# Mutating a minibinder against a bacterial DUF4258 domain protein

The binder covered a mostly β-strand surface of the target, a bacterial DUF4258 domain-containing protein. The surface had hydrophobic and aromatic side chains in the middle, bordered by charged loops and a helix. All structures and outcomes here came from computational prediction, not measurement, and real binding may differ.

Target sequence: MKQAEFRFWVDAETGEAHIYRHGVTEAEVEEVFDFGVEVHTGRGDTRVLEGPTAAGQVLRVVYLPEPDADAVFVITAYRLEGKALQSYQKRRRKRSR

Starting binder, 92 residues: QRRSRFPPDYPTARVIKEFLNLAQEFHQAQRQGSPREEELKRRIEETAREYPEAVEQLMEVFPDLFPADDPQAKQMAPALEIAKAALEKLRQ

Modelled complex:
Amino acid sequence: MKQAEFRFWVDAETGEAHIYRHGVTEAEVEEVFDFGVEVHTGRGDTRVLEGPTAAGQVLRVVYLPEPDADAVFVITAYRLEGKALQSYQKRRRKRSR
Amino acid sequence: QRRSRFPPDYPTARVIKEFLNLAQEFHQAQRQGSPREEELKRRIEETAREYPEAVEQLMEVFPDLFPADDPQAKQMAPALEIAKAALEKLRQ
């Protein structure tokens, strides 16, 4: 992923990034952009990215490109667990061979 | 005859951000029994009618916005149902 400005949806009640509700930091999201594999969600501009942080935790990041501002708008991010994590791991094994 | 209330190229991300904030406020108003609930419902409907493509994109990604069993999905779903109904009416 190119070095775009990262913008995060801000929780109006707390004044902090919404991803904090999921225990995810901005730095972790940025790491996933460096290492993640994009998962397309259909015909809109909204993108889903899945991949590891530097610490090895797998995140799903939902975002929109903002090309006029050379930025991405991150709607949410959270750790994959359970079935979602298992599905990610199956896709990575299939792709890696 | 009708003038657009928003610029023709209003960014999709800004619309989605505004919709997500409305959805949160609507949930809070419902939980608190706030008299603002009906105003917020109308604003949700207006956003869907003014920017149907942006709202449709949010609807398509909604299953991916929340981890499994996240209560936020239930909290935000009513706003999406309101928007969906407004879009269905627009298409008649």
């Amino acid at each position: 992923m190119k070095q775009a400005e990262f913008r995060f949806w801000v929780d109006a009640e707390t004044g902090e990034a919404h991803i904090y509700r999921h225990g995810v930091t901005e730095a972790e999201v940025e790491e996933v952009f460096d290492f993640g594999v994009e998962v397309h969600t259909g015909r809109g501009d909204t993108r889903v990215l899945e991949g590891p942080t530097a610490a090895g935790q797998v995140l799903r990041v939902v975002y929109l490109p903002e090309p006029d501002a050379d930025a991405v708008f991150v709607i949410t991010a959270y750790r994959l667990e359970g079935k979602a994590l298992q599905s990610y791991q199956k896709r990575r094994r299939k792709r890696s061979r | 005859q009708r003038r657009s209330r928003f610029p023709p190229d209003y960014p999709t991300a800004r619309v989605i951000k505004e919709f997500l904030n409305l959805a949160q406020e609507f949930h809070q108003a419902q939980r608190q029994g706030s008299p603002r609930e009906e105003e917020l419902k109308r604003r949700i409907e207006e956003t869907a009618r003014e920017y149907p493509e942006a709202v449709e994109q949010l609807m398509e990604v909604f299953p991916d916005l929340f981890p499994a069993d996240d209560p936020q999905a239930k909290q935000m779903a009513p706003a999406l149902e309101i928007a969906k109904a407004a879009l269905e009416k627009l298409r008649q």

In the starting model, binder helix 1 lay across target W9, L64 and F73, while helix 3 ran from the target's R43 loop over V62 and I75 to Y78. Each variant was made from, and compared with, the best design so far, called the parent.

## Variant 1: L20->F

Carrying L20->F, the modelled complex appeared far less stable than the parent. L20, in helix 1, had packed against target W9. With phenylalanine the binder could not be placed reliably, so the new contacts were unknown. The rigid ring may have been too bulky for this site.

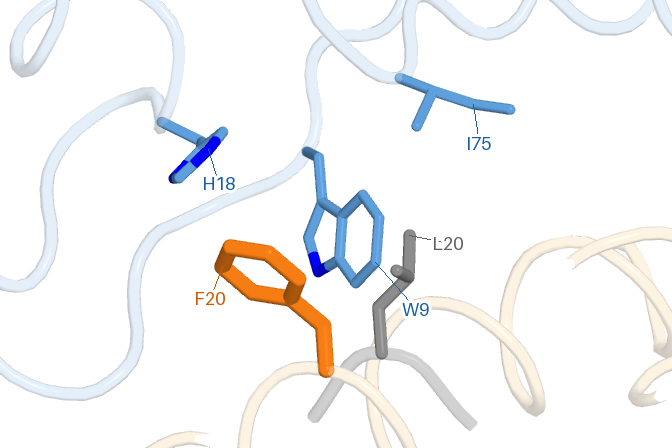
L20->F beside target W9, H18 and I75, with the old side chain gray, the new one orange and target residues blue. Here and below, any dashes link polar atoms that lie close in one sampled model; the text follows the consensus of the predictions, so the two can differ.

## Variant 2: P67->H

Bottom line on P67->H: poorer predicted binding. The proline, in the loop after helix 3, had rested on target H22 and Y78. Histidine kept only Y78, the binder shifted, and its Q28 lost touch with target E13. Proline's constrained backbone probably helped hold this loop in place. The parent was kept.

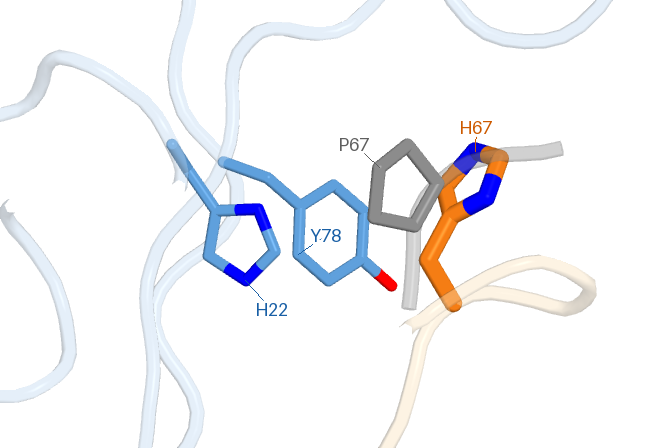
P67->H with target H22 and Y78.

## Variant 3: A13->F

The A13->F variant was predicted to bind more avidly than the parent, and replaced it. In helix 1, alanine had touched target L64, E66 and F73. Phenylalanine lay against target D45, E66 and P67 instead, and its backbone hydrogen-bonded to D45. Binder R14 and R31 gained salt bridges to target D68 and E13, respectively, although binder E60 lost its bridge to R43. The larger ring plausibly seated the helix better along this edge.

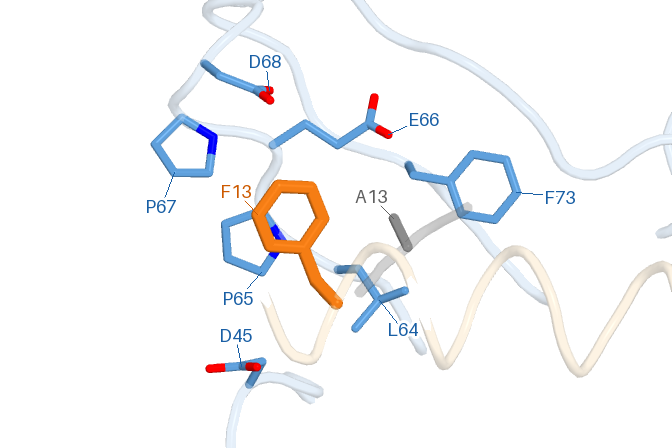
A13->F among target D45, L64, E66, P67, D68 and F73.

## Variant 4: N21->P/E60->L

Introduced into the binder, N21->P/E60->L gave a severely compromised predicted affinity. N21, in helix 1, had hydrogen-bonded to target W9, whereas proline made no lasting contact. In helix 3, L60 leaned on target R43, which glutamate had only grazed. The binder shifted, losing F13's packing on target E66 and P67 and R14's salt bridge. Proline disrupts helices and was the likelier cause, but the mutations were not separated.

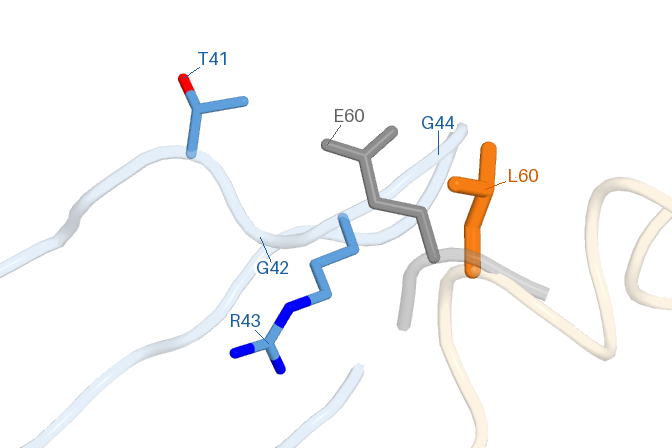
E60->L near target T41, G42, R43 and G44.

## Variant 5: V61->M

Carrying V61->M, the modelled complex appeared as stable as the parent. Valine, in helix 3, had packed on target T46. The longer methionine also reached target I75, while binder F66 lost contact with W9. The extra hydrophobic reach brought no net gain, and valine stayed.

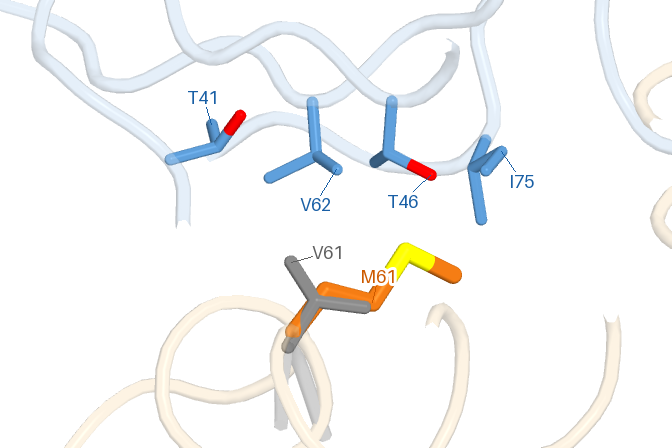
V61->M with target T41, T46, V62 and I75.

## Variant 6: E56->D

Bottom line on E56->D: predicted binding was essentially unaffected. Neither acid held a persistent target contact from this helix 3 position. Shortening the side chain while keeping its charge apparently disturbed little, and the parent was retained.

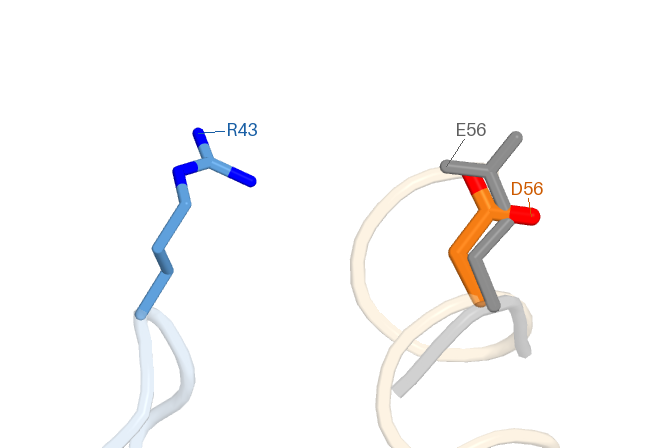
E56->D near target R43.

## Variant 7: L20->G/L65->A

The L20->G/L65->A variant was predicted to bind far less avidly than the parent. L20 had covered target W9 and I75, and L65, in helix 3, had covered V62 and I75. No dependable binding arrangement emerged without them. Trimming both probably hollowed out the hydrophobic center of the interface, and glycine may also have loosened helix 1. Their separate contributions were unknown.

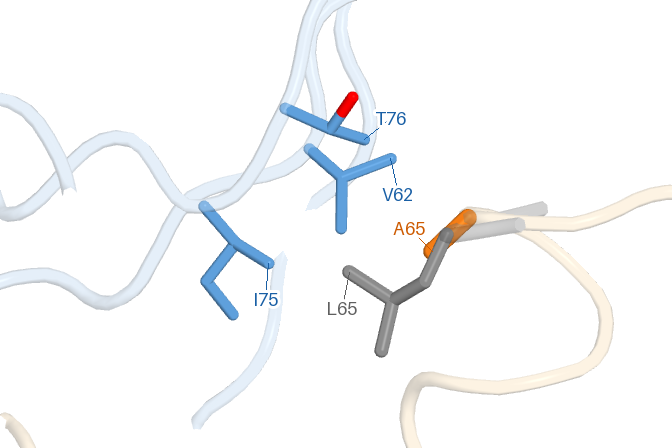
L65->A with target V62, I75 and T76.

## Variant 8: L20->M

Introduced into the binder, L20->M lowered the predicted affinity. Methionine touched target W9 and I75 just as leucine had. Binder F66 lost W9, but that had also happened with V61->M at no net cost, so the contacts did not explain the decline. Taken with the phenylalanine result, it suggested that leucine's branched shape mattered beyond its hydrophobicity.

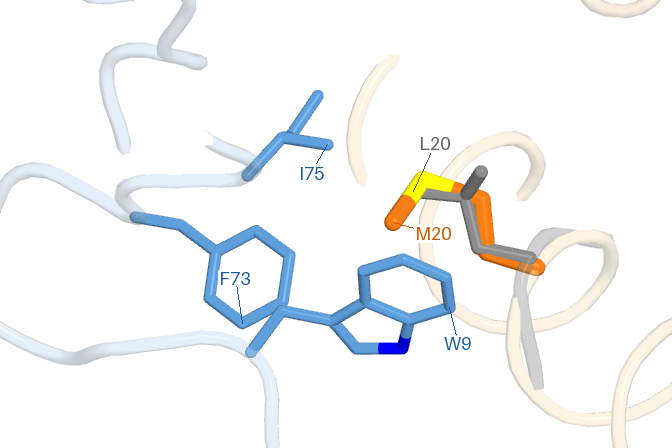
L20->M with target W9, F73 and I75.

## Variant 9: E60->Q

Carrying E60->Q, the modelled complex appeared about as stable as the parent. Glutamate had only brushed target G42 and R43, and glutamine made no consistent contact. The negative charge seemed dispensable in this parent, which had already lost that salt bridge. The mutation was not kept.

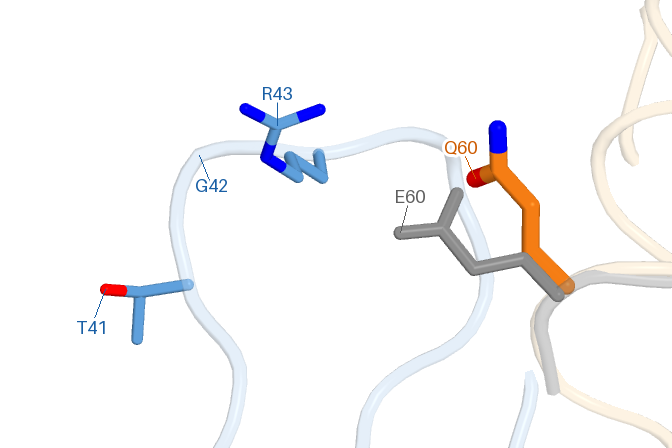
E60->Q near target T41, G42 and R43.

## Variant 10: Q57->L/Q72->Y

Bottom line on Q57->L/Q72->Y: much poorer predicted binding. Q57, in helix 3, had hydrogen-bonded to the backbone of target D45 and touched G44. Leucine packed on R43 and G44 without that bond. In helix 4, Q72 had contacted target H18 and R21, hydrogen-bonding to H18. Tyrosine spread onto W9 and D11 as well, and hydrogen-bonded to D11 instead.

Binder V61 also lost target T46, and binder D64 lost its salt bridge to R60. These losses along helix 3 may have outweighed the tyrosine's wider reach, though neither mutation was tested alone.

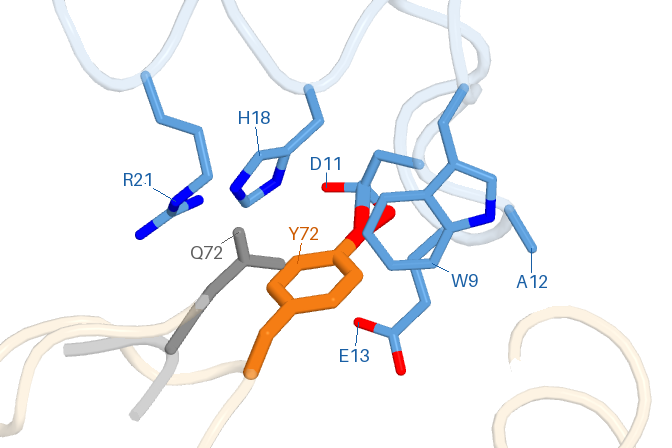
Q72->Y with target W9, D11, H18 and R21.

## Variant 11: L65->I/D70->P

The L65->I/D70->P variant was expected to bind less avidly than the parent. Isoleucine kept leucine's contacts with target V62 and I75 and added T76. D70, in the loop before helix 4, had hydrogen-bonded to target H22, and proline formed no stable contact. The missing bond or a stiffened loop could have explained the decline, but the pairing left this open.

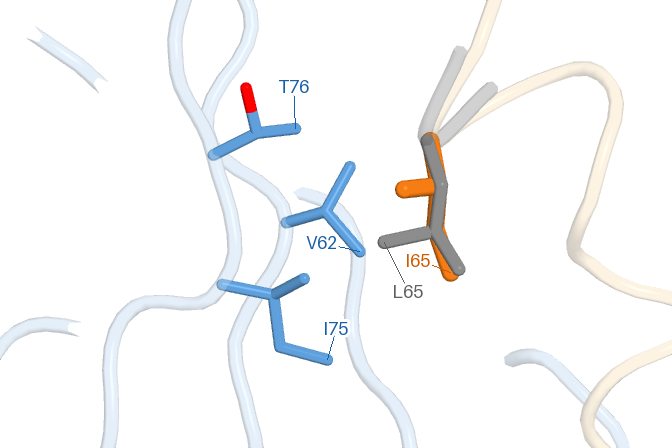
L65->I with target V62, I75 and T76.

## Variant 12: D64->W/L65->I

Introduced into the binder, D64->W/L65->I improved the predicted affinity, and this became the parent. D64, in helix 3, had formed a salt bridge with target R60. Tryptophan gave that up but packed across target V39, T41, V48 and R60, preserving the backbone hydrogen bond to Y78. I65 touched target V62 and I75, as leucine had.

A broad indole ring suits valines and the long side chain of arginine, which offered a plausible reason for the gain. With neither mutation made alone, however, the credit belonged to the pair.

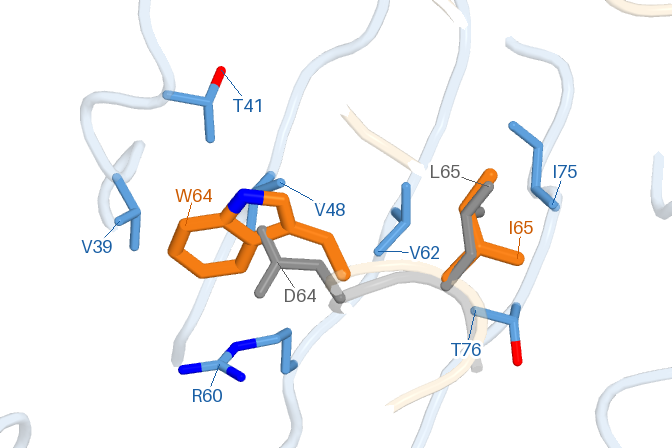
D64->W/L65->I with target V39, T41, V48, R60, V62 and I75.

## Variant 13: Q28->F

Carrying Q28->F, the modelled complex appeared as stable as the parent. Glutamine, in helix 1, had only skimmed target A12 and E13, whereas phenylalanine packed against both. This partly charged loop probably offered the ring little useful burial, and glutamine stayed.

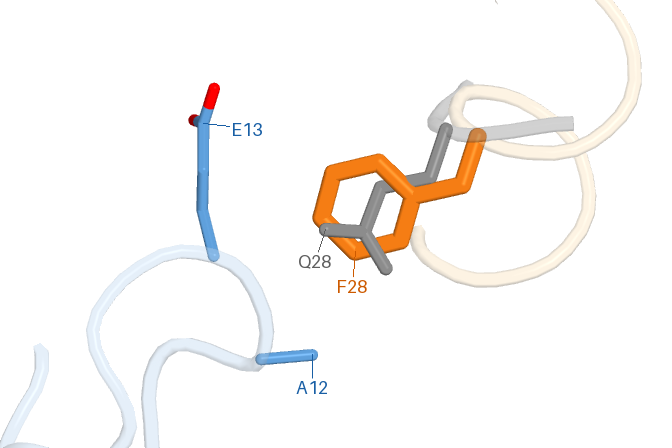
Q28->F beside target A12 and E13.

## Variant 14: Q72->M

Bottom line on Q72->M: improved predicted binding, making this the new parent. Glutamine had hydrogen-bonded to target H18 and rested on R21. Methionine packed on both without the hydrogen bond. Its flexible, nonpolar chain may have fitted the histidine ring and arginine stem well enough to outweigh that loss.

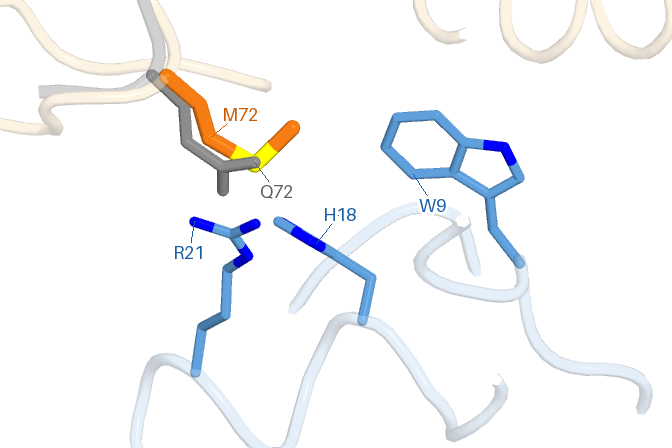
Q72->M with target W9, H18 and R21.

## Variant 15: Q28->L/M72->D

The Q28->L/M72->D variant was predicted to bind about as well as the parent, which was kept. L28 packed on target A12 and E13, where glutamine had made only glancing contact. D72 gave up methionine's contact with target H18 but stayed against R21 and formed a salt bridge with it. Charge pairing may have substituted for packing, although compensation from L28 could not be excluded.

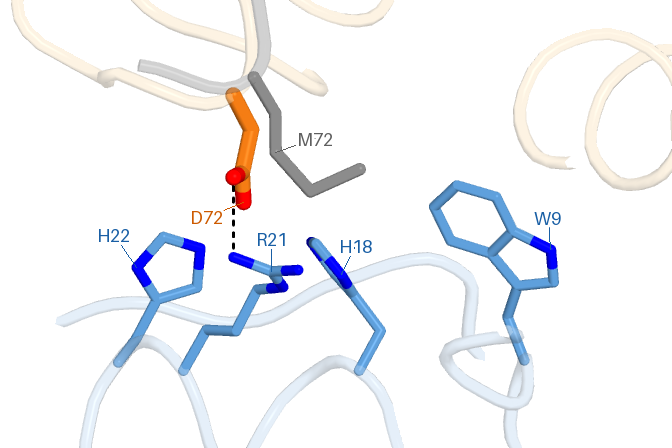
M72->D with target W9, H18, R21 and H22.

## Variant 16: K17->M/F66->I

Introduced into the binder, K17->M/F66->I sharply reduced the predicted affinity. K17, in helix 1, had packed on target F73 and formed a salt bridge with E66, despite the nearby positive charge of target R7. Methionine touched W9 instead. Binder F66, in the loop after helix 3, had packed on W9, and isoleucine did not maintain that contact.

The binder shifted, pulling F13 off target E66 and P67 and breaking the bridge from R14 to target D68. Either mutation, or both, could have unseated it.

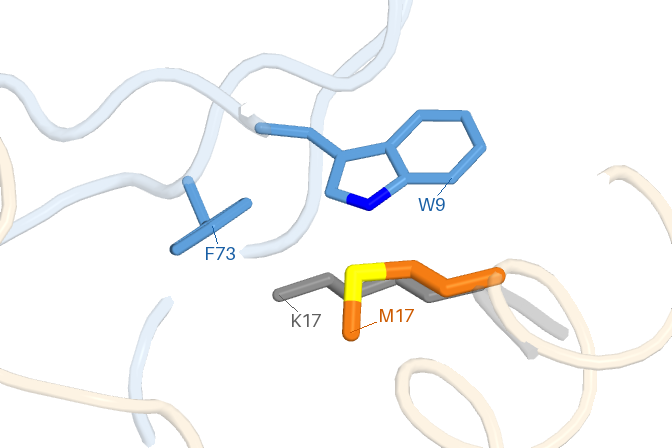
K17->M with target W9 and F73, the old binder superposed on the new pose.

## Variant 17: V61->R

Carrying V61->R, the modelled complex appeared less stable than the parent. Arginine kept valine's contact with target T46 and added packing and a hydrogen bond to T41, while binder M72 lost target R21. Since methionine had been tolerated here in an earlier parent, length alone seemed an unlikely problem. Partly burying a charge may have cost more than the new bond returned.

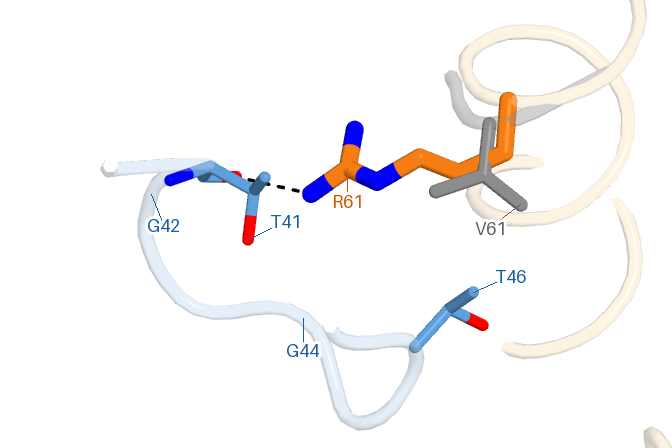
V61->R with target T41, G42, G44 and T46.

## Variant 18: K84->R

Bottom line on K84->R: predicted binding was about the same. Neither side chain engaged the target from this part of helix 4. Binder W64 lost its contact with target T41 at no evident cost, and lysine was retained.

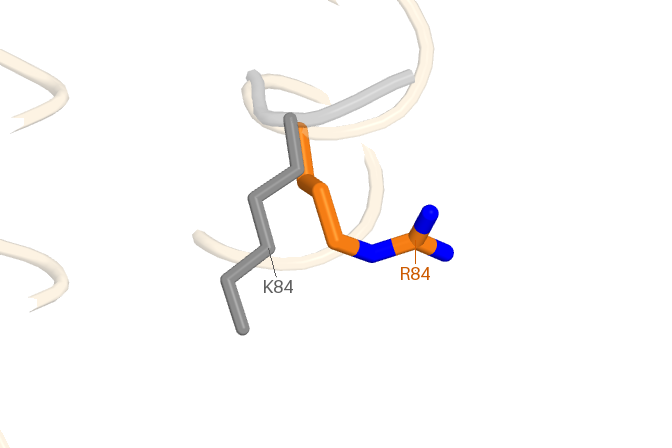
K84->R, with no target residue close enough to be drawn.

## Variant 19: R14->E

The R14->E variant was expected to bind less avidly than the parent. R14, in helix 1, had formed a salt bridge with target D68, and glutamate found no steady partner. Binder K17 also lost its bridge to target E66, and binder Q24 its packing on W9. Reversing the charge probably replaced attraction with repulsion along this acidic edge.

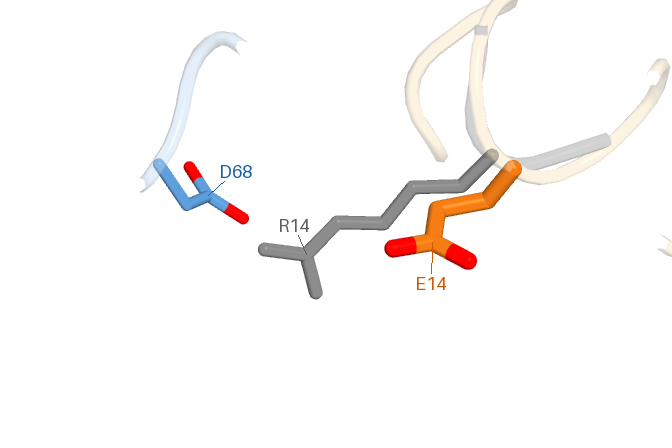
R14->E near target D68.

## The final design

The best design was variant 14, which carried A13->F/D64->W/L65->I/Q72->M. It was predicted to bind far better than the starting design, with a confidently modelled interface.

Final sequence: QRRSRFPPDYPTFRVIKEFLNLAQEFHQAQRQGSPREEELKRRIEETAREYPEAVEQLMEVFPWIFPADDPMAKQMAPALEIAKAALEKLRQ

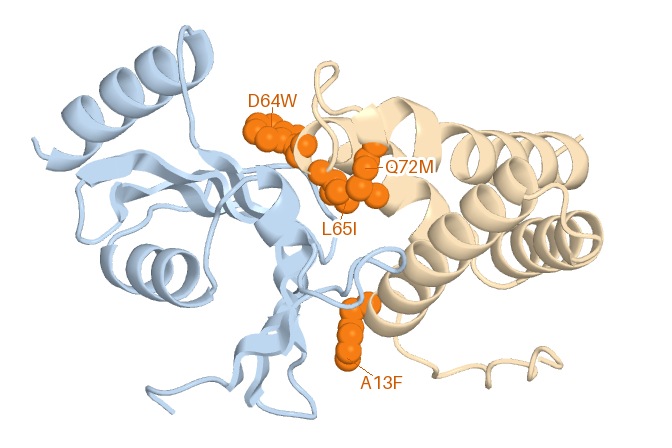
The final complex, with the target pale blue, the binder pale orange and side chains that differ from the start shown as orange spheres.

## What this target wants from a binder

The predictions favored a closely fitted hydrophobic center over target W9, V62 and I75, with leucine at binder position 20 and a branched aliphatic residue at 65. They favored aromatics on either side: F13 against target E66 and P67, and W64, adopted together with I65, across target V39, T41, V48 and R60. Position 61 suited valine or methionine. At 72, methionine was favored against target H18 and R21, with aspartate a possible alternative seen only alongside L28.

Around the rim, the models favored a positive charge at binder position 14 facing target D68, and proline at 67 against target Y78. Binder K17, N21, Q57, F66 and D70 seemed worth preserving, though each was changed only as part of a pair. Positions 28, 56, 60 and 84 tolerated the single substitutions tried.

The predictions argued against replacing L20, shrinking the hydrophobic center, placing arginine at 61 or an acid at 14, and probably against proline within helix 1. Added contacts alone did not guarantee better predicted binding, particularly when existing ones were lost elsewhere.